Student: Which surface does this nanobody cover? The target is a Nif11-like leader peptide family RiPP precursor from Cyanobium.

Target: MNLDKSWVRLPSSPSGNRPSEFFIAFIKLIEKDEELQSKIKVAEDHEQIIDIAESAGFTFSCLELRTYSSDLSAHYFPWATKGNEFRRNFFKRKE

Starting nanobody: EVQLVESGGGVVQPGGSLRLSCVASRITEPIEIVAWYRQTPGNQRDWLATILLTGSAGYADSVKGRFTVSRDNAKNTVYLQMNSLRPEDTALYYCRDVEGDYWGQGTLVTVSS

Modelled complex:
Amino acid sequence: MNLDKSWVRLPSSPSGNRPSEFFIAFIKLIEKDEELQSKIKVAEDHEQIIDIAESAGFTFSCLELRTYSSDLSAHYFPWATKGNEFRRNFFKRKE
Amino acid sequence: EVQLVESGGGVVQPGGSLRLSCVASRITEPIEIVAWYRQTPGNQRDWLATILLTGSAGYADSVKGRFTVSRDNAKNTVYLQMNSLRPEDTALYYCRDVEGDYWGQGTLVTVSS
Repeated sequence: MNLDKSWVRLPSSPSGNRPSEFFIAFIKLIEKDEELQSKIKVAEDHEQIIDIAESAGFTFSCLELRTYSSDLSAHYFPWATKGNEFRRNFFKRKE
Repeated sequence: EVQLVESGGGVVQPGGSLRLSCVASRITEPIEIVAWYRQTPGNQRDWLATILLTGSAGYADSVKGRFTVSRDNAKNTVYLQMNSLRPEDTALYYCRDVEGDYWGQGTLVTVSS
């Protein structure tokens, strides 16, 4: 079954493992907002995506974003079509 | 076309409280995602809080624990309860229909001793 642009498919729900309502709402907004897509595509790390989301009115953790990043394969995600090392570095904590 | 009107702003001393209202009109269904922002002169609007149609709410770190967003869907109204106000909370406060990208005209909050 083919899925929309943001998700290959919505993540399955093994007991207690679901994206938050805010995470889902943000992903749905991105699907229809080309300006937001452009901002996401050029993000350099996960902190920039969290900042972009907060500016758009959505809050979620880096852990949640990382957890579901492999399910987010649309062309405007910076890790799309990149290897696992790129994804790991994108989500690496910086202090 | 959605119309949003904020109210409840005013002058209050530090440590005080205010309750803002955002009334939506010209709608056929309740707004799914409503957010509050504030703006100081020369700066971009800062996100503060969002409430979903379900009642679930999220907050920016700067206001978490002091501000509470709530809604009354029968009245098409969203509220922002602001407690423990500080001078840095002085700003023009806006509500927004996030999906439609509609904004109110804002209500001014001044926190001054």

Tutor: It covers helical target residues around F22, K32 and S55, plus the loop from G57 to T59. Numbering runs sequentially along each chain, without an antibody scheme. Every structure and outcome here is a model's prediction, not a measurement.

Student: How would you classify the binder mutation E99D, in CDR3?

Tutor: As affinity-reducing, by prediction. E99 forms a salt bridge with target K32, and the variant has no reliable placement. Aspartate keeps the charge but may lack the reach.

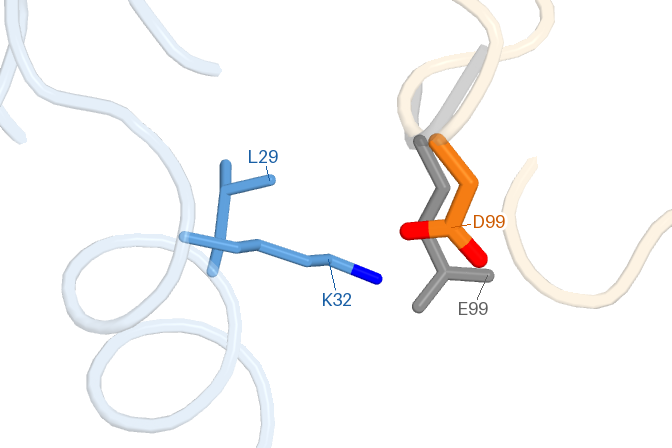
E99D overlaid on the earlier pose near target L29 and K32, with the old side chain gray, the new orange and target residues blue. These views use one predicted model apiece and draw its polar contacts as dashes; the discussion ignores those that don't recur across predictions.

Student: Is binding gained or reduced with T50M, in CDR2?

Tutor: Predicted binding is reduced. T50 rests against target F22 and hydrogen-bonds to the target's G57 backbone. Methionine lacks that hydroxyl, which may explain why the docking becomes uncertain.

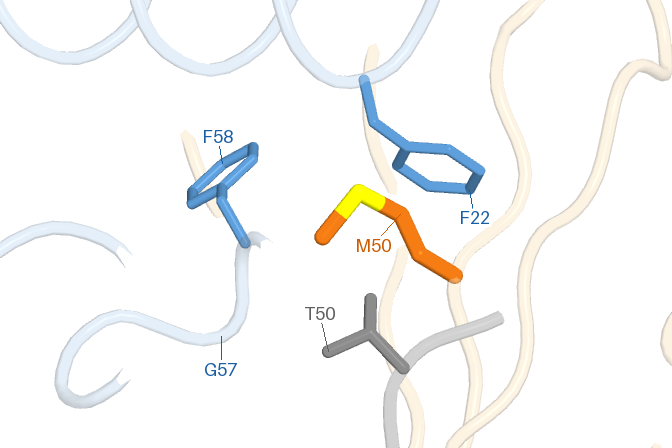
T50M beside target F22, G57 and F58.

Student: What does A57Y, also in CDR2, do to complex formation?

Tutor: It is predicted to disfavour it. Alanine only grazes target F22, and tyrosine yields no trustworthy arrangement. Perhaps the rigid ring is hard to accommodate.

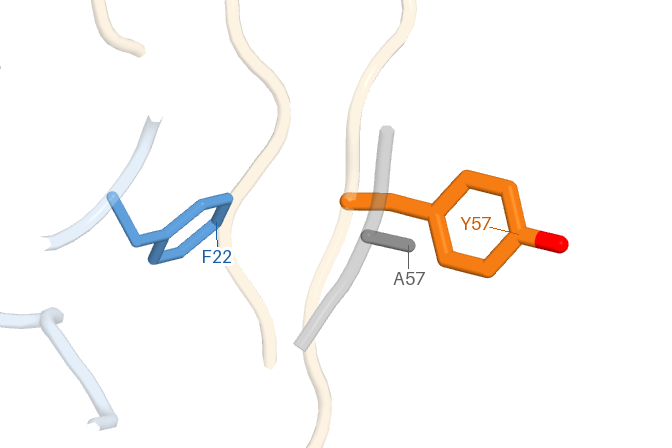
A57Y beside target F22.

Student: Would T50K compromise the binder's hold?

Tutor: Yes, the hold is expected to weaken, and the placement is again uncertain. Like methionine, lysine probably cannot reproduce threonine's short hydrogen bond to target G57.

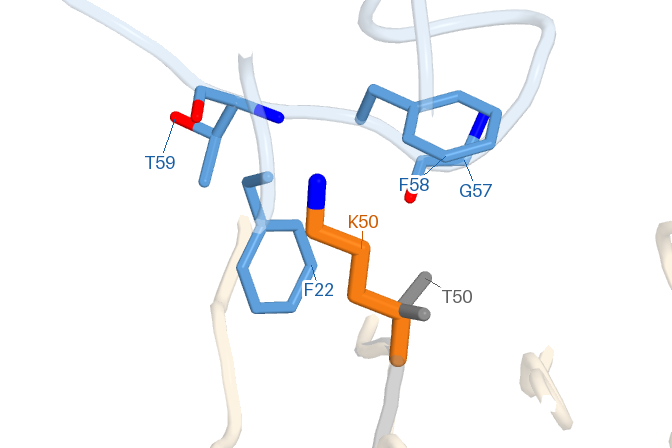
T50K overlaid on the earlier pose near target F22, G57, F58 and T59.

Student: How does L52A, in CDR2, classify?

Tutor: As lowering predicted affinity. Leucine lies against target E21 and F22, whereas the alanine variant finds no convincing fit, plausibly for want of that nonpolar surface.

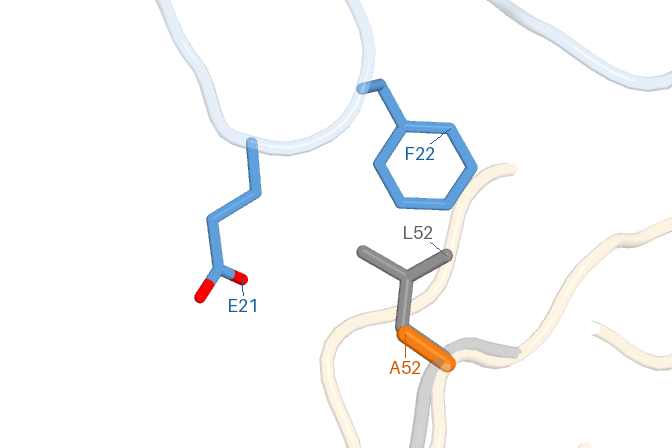
L52A overlaid on the earlier pose near target E21 and F22.

Student: Does A57T gain or lose binding?

Tutor: It gains in the prediction, making this the best design so far. Threonine skims target F22 just as alanine does, so the contacts don't explain it.

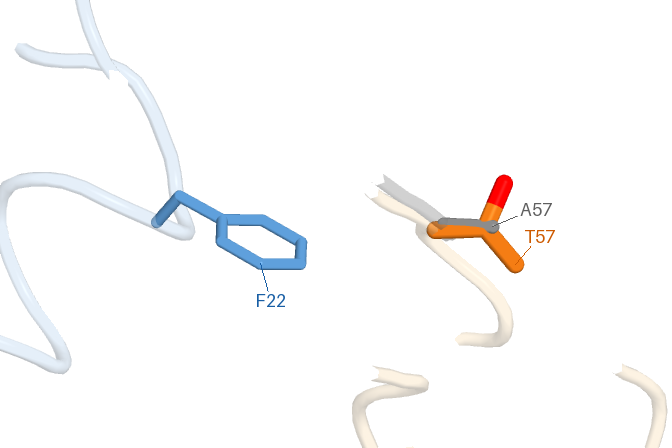
A57T beside target F22.

Student: With T57 carried forward, how does S56A in CDR2 affect complex formation?

Tutor: It is predicted to leave it about the same, so serine stays. Alanine keeps the contact with target F22 but gives up the hydrogen bond to target E21, suggesting that bond is dispensable.

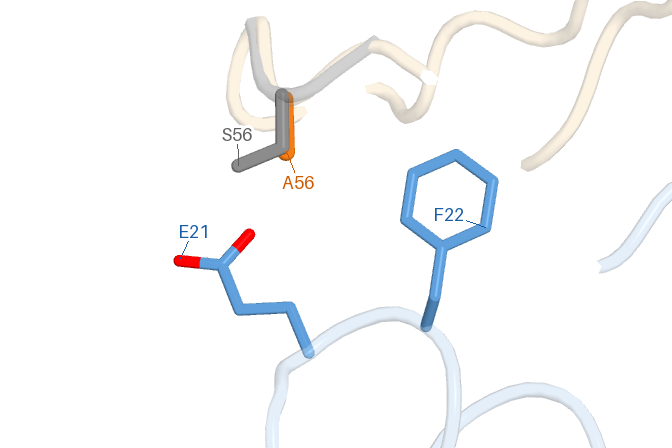
S56A beside target E21 and F22.

Student: Would S56D loosen the hold?

Tutor: Yes, the predicted hold is far weaker, with no dependable binding geometry. Aspartate puts a negative charge where serine bonds to target E21, so repulsion is a likely cause.

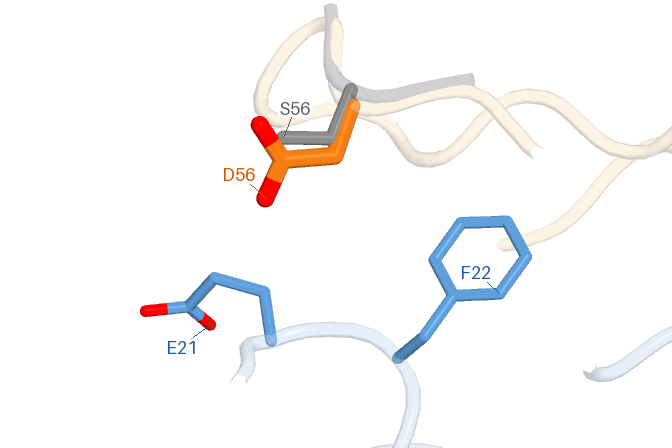
S56D beside target E21 and F22.

Student: And how would you class S56Q?

Tutor: As roughly neutral for predicted affinity, so it isn't adopted. Glutamine leans on target E21 and F22 without serine's hydrogen bond. This position seems to tolerate different sizes when they are uncharged.

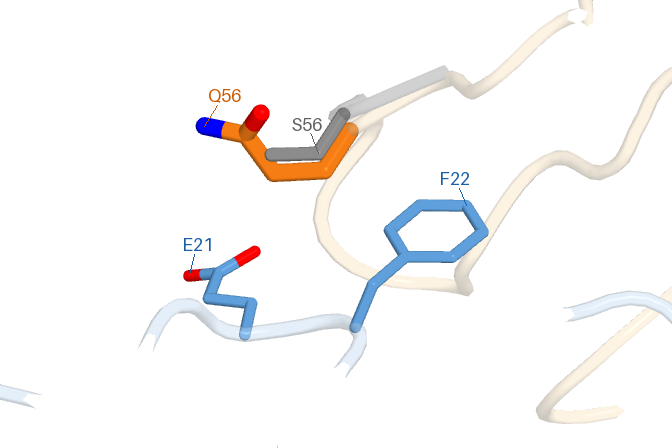
S56Q beside target E21 and F22.

Student: Is binding gained or reduced with G58Q, in CDR2?

Tutor: Modelled binding is gained, and Q58 joins the best design so far. Glycine hardly reaches target F22 and T59. Glutamine sits against both and hydrogen-bonds to T59's backbone and side chain, apparently filling unused space with a well-matched amide.

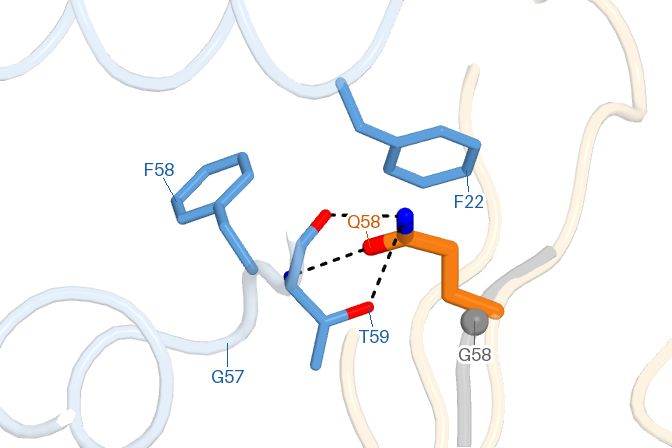
G58Q beside target F22, G57, F58 and T59.

Student: What is the effect of I33L, in CDR1, on complex formation?

Tutor: It is predicted to be disfavoured. Both isomers touch target F58, so the contacts offer no clear reason, though isoleucine's branching may suit the ring better.

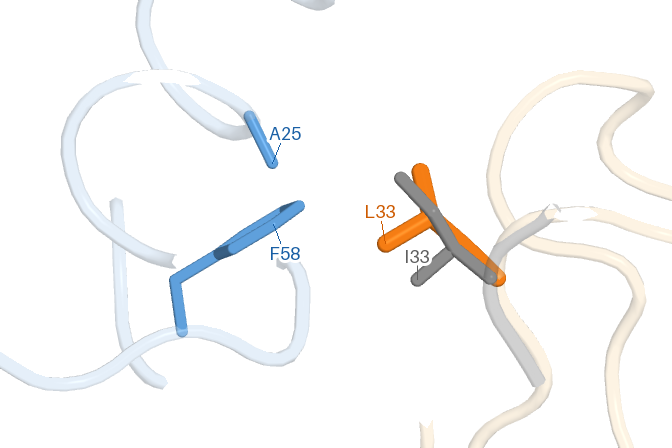
I33L beside target A25 and F58.

Student: Would V98I, in CDR3, compromise the hold?

Tutor: Unlikely; the modelled hold tightens, and I98 is kept. Valine contacts target F58, while isoleucine also reaches target L29. Its extra carbon seems to extend the hydrophobic packing.

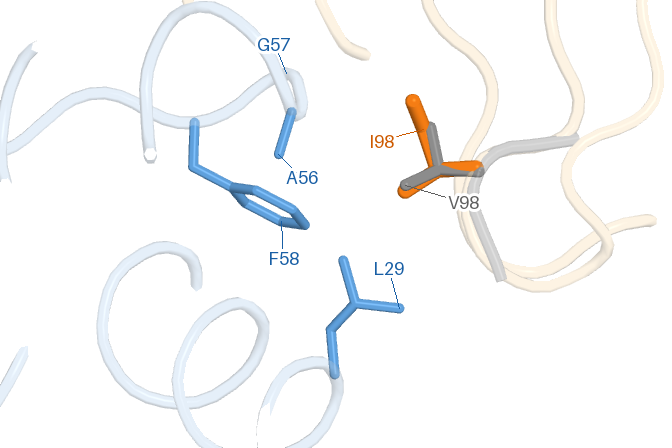
V98I beside target L29, A56, G57 and F58.

Student: How do you classify going back with T57A?

Tutor: As affinity-reducing in the model, so threonine stays. Either residue only brushes target F22, but with alanine, binder T50 loses its contact with F22 and binder T54 its hydrogen bond to target E21. Threonine may help position CDR2.

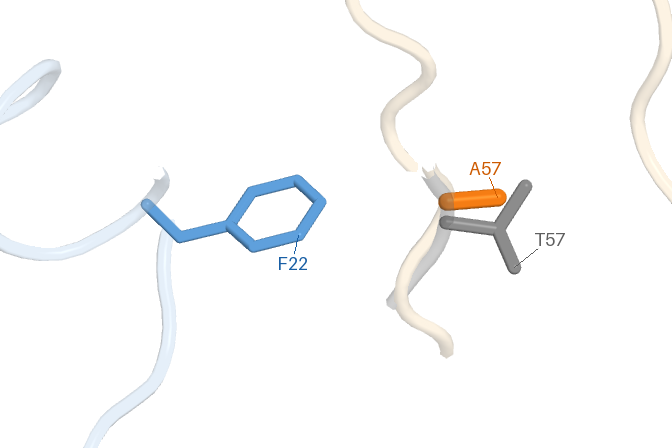
T57A beside target F22.

Student: Does T57K raise or lower binding?

Tutor: Neither; predicted binding is about level, and T57 remains. Lysine is just as marginal against target F22. Whatever threonine contributes, it apparently isn't unique to that side chain.

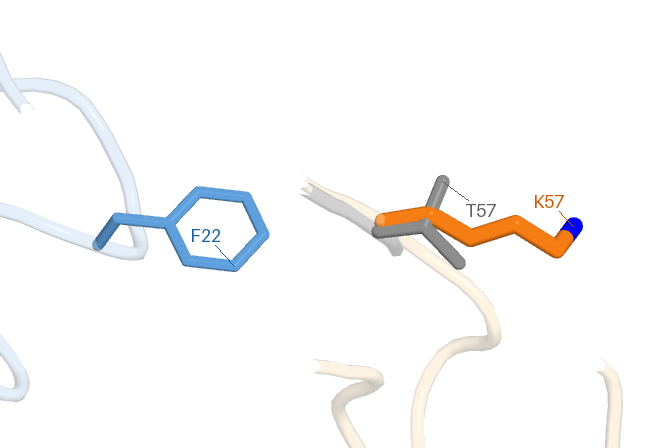
T57K beside target F22.

Student: What happens to complex formation with I98F?

Tutor: It is predicted to be strongly disfavoured. Isoleucine nestles against target L29 and F58, but the phenylalanine variant cannot be placed with confidence. A space that welcomes one extra carbon may be too tight for a ring.

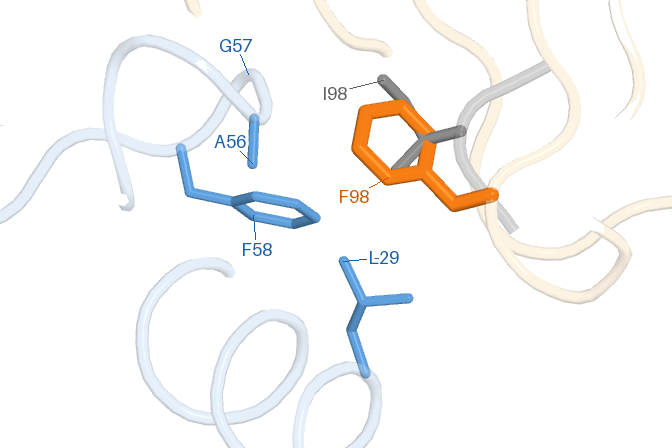
I98F beside target L29, A56, G57 and F58.

Student: Would E99Y weaken the hold?

Tutor: Unlikely; the computed hold strengthens, giving a new best design so far. By this stage E99 has no salt bridge and only grazes target L29. Tyrosine lies along target K28, L29 and K32 and hydrogen-bonds to the target's A25 backbone, so its reach and breadth probably suit the helix. Binder E32 also gains a salt bridge with target K28, while binder T50 loses contact with target F22.

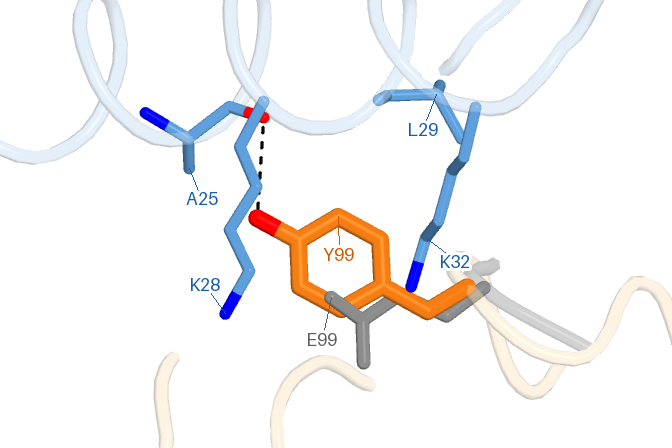
E99Y beside target A25, K28, L29 and K32.

Student: With Y99 in place, how does L52H classify?

Tutor: As sharply affinity-reducing, by prediction. Histidine keeps leucine's contacts with target E21 and F22 and adds a hydrogen bond to E21, and binder T50 touches F22 again. Those contacts don't account for the drop; perhaps a polar ring is a poor substitute for leucine's hydrophobic bulk.

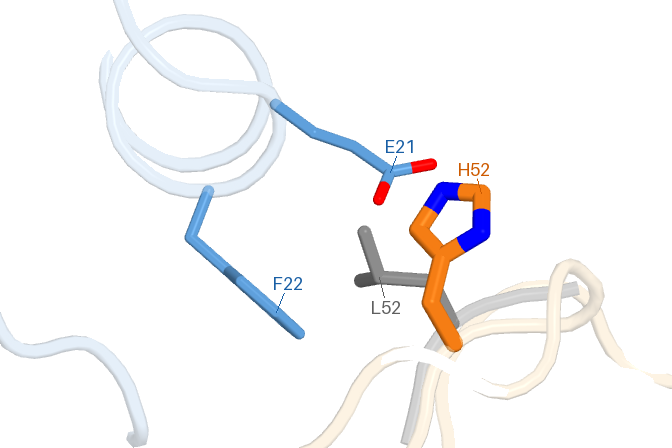
L52H beside target E21 and F22.

Student: Which design comes out best overall?

Tutor: The one carrying A57T, G58Q, V98I and E99Y. Its predicted binding is far better than the starting nanobody's, and its interface is modelled with confidence.

Final nanobody: EVQLVESGGGVVQPGGSLRLSCVASRITEPIEIVAWYRQTPGNQRDWLATILLTGSTQYADSVKGRFTVSRDNAKNTVYLQMNSLRPEDTALYYCRDIYGDYWGQGTLVTVSS

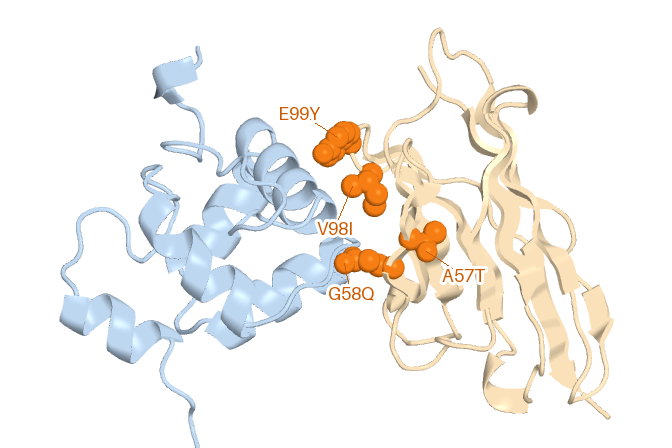
The whole final complex, with the target pale blue, the binder pale orange and side chains that differ from the start as orange spheres.

Student: So what does this target want from a binder?

Tutor: The predictions favor branched hydrophobic side chains against its nonpolar patches: binder L52 on target F22, I33 on target F58, and I98 against target L29 and F58. They also favor binder residues that hydrogen-bond to the target's backbone: T50 to G57, Q58 to T59, and Y99 to A25, with the tyrosine also covering the neighbouring helix.

Binder T54 and S56 bond to target E21, although alanine or glutamine does about as well at 56. Binder position 57 does best with threonine or lysine. In the framework, Y37 bonds to the target's S55 backbone and W47 rests on target G57 and T59, but neither is varied, so their importance is untested.

On the binder, the predictions argue against negative charge at 56, long side chains at 50, alanine or histidine at 52, leucine at 33, aspartate at 99, and bulky rings at 57 or 98.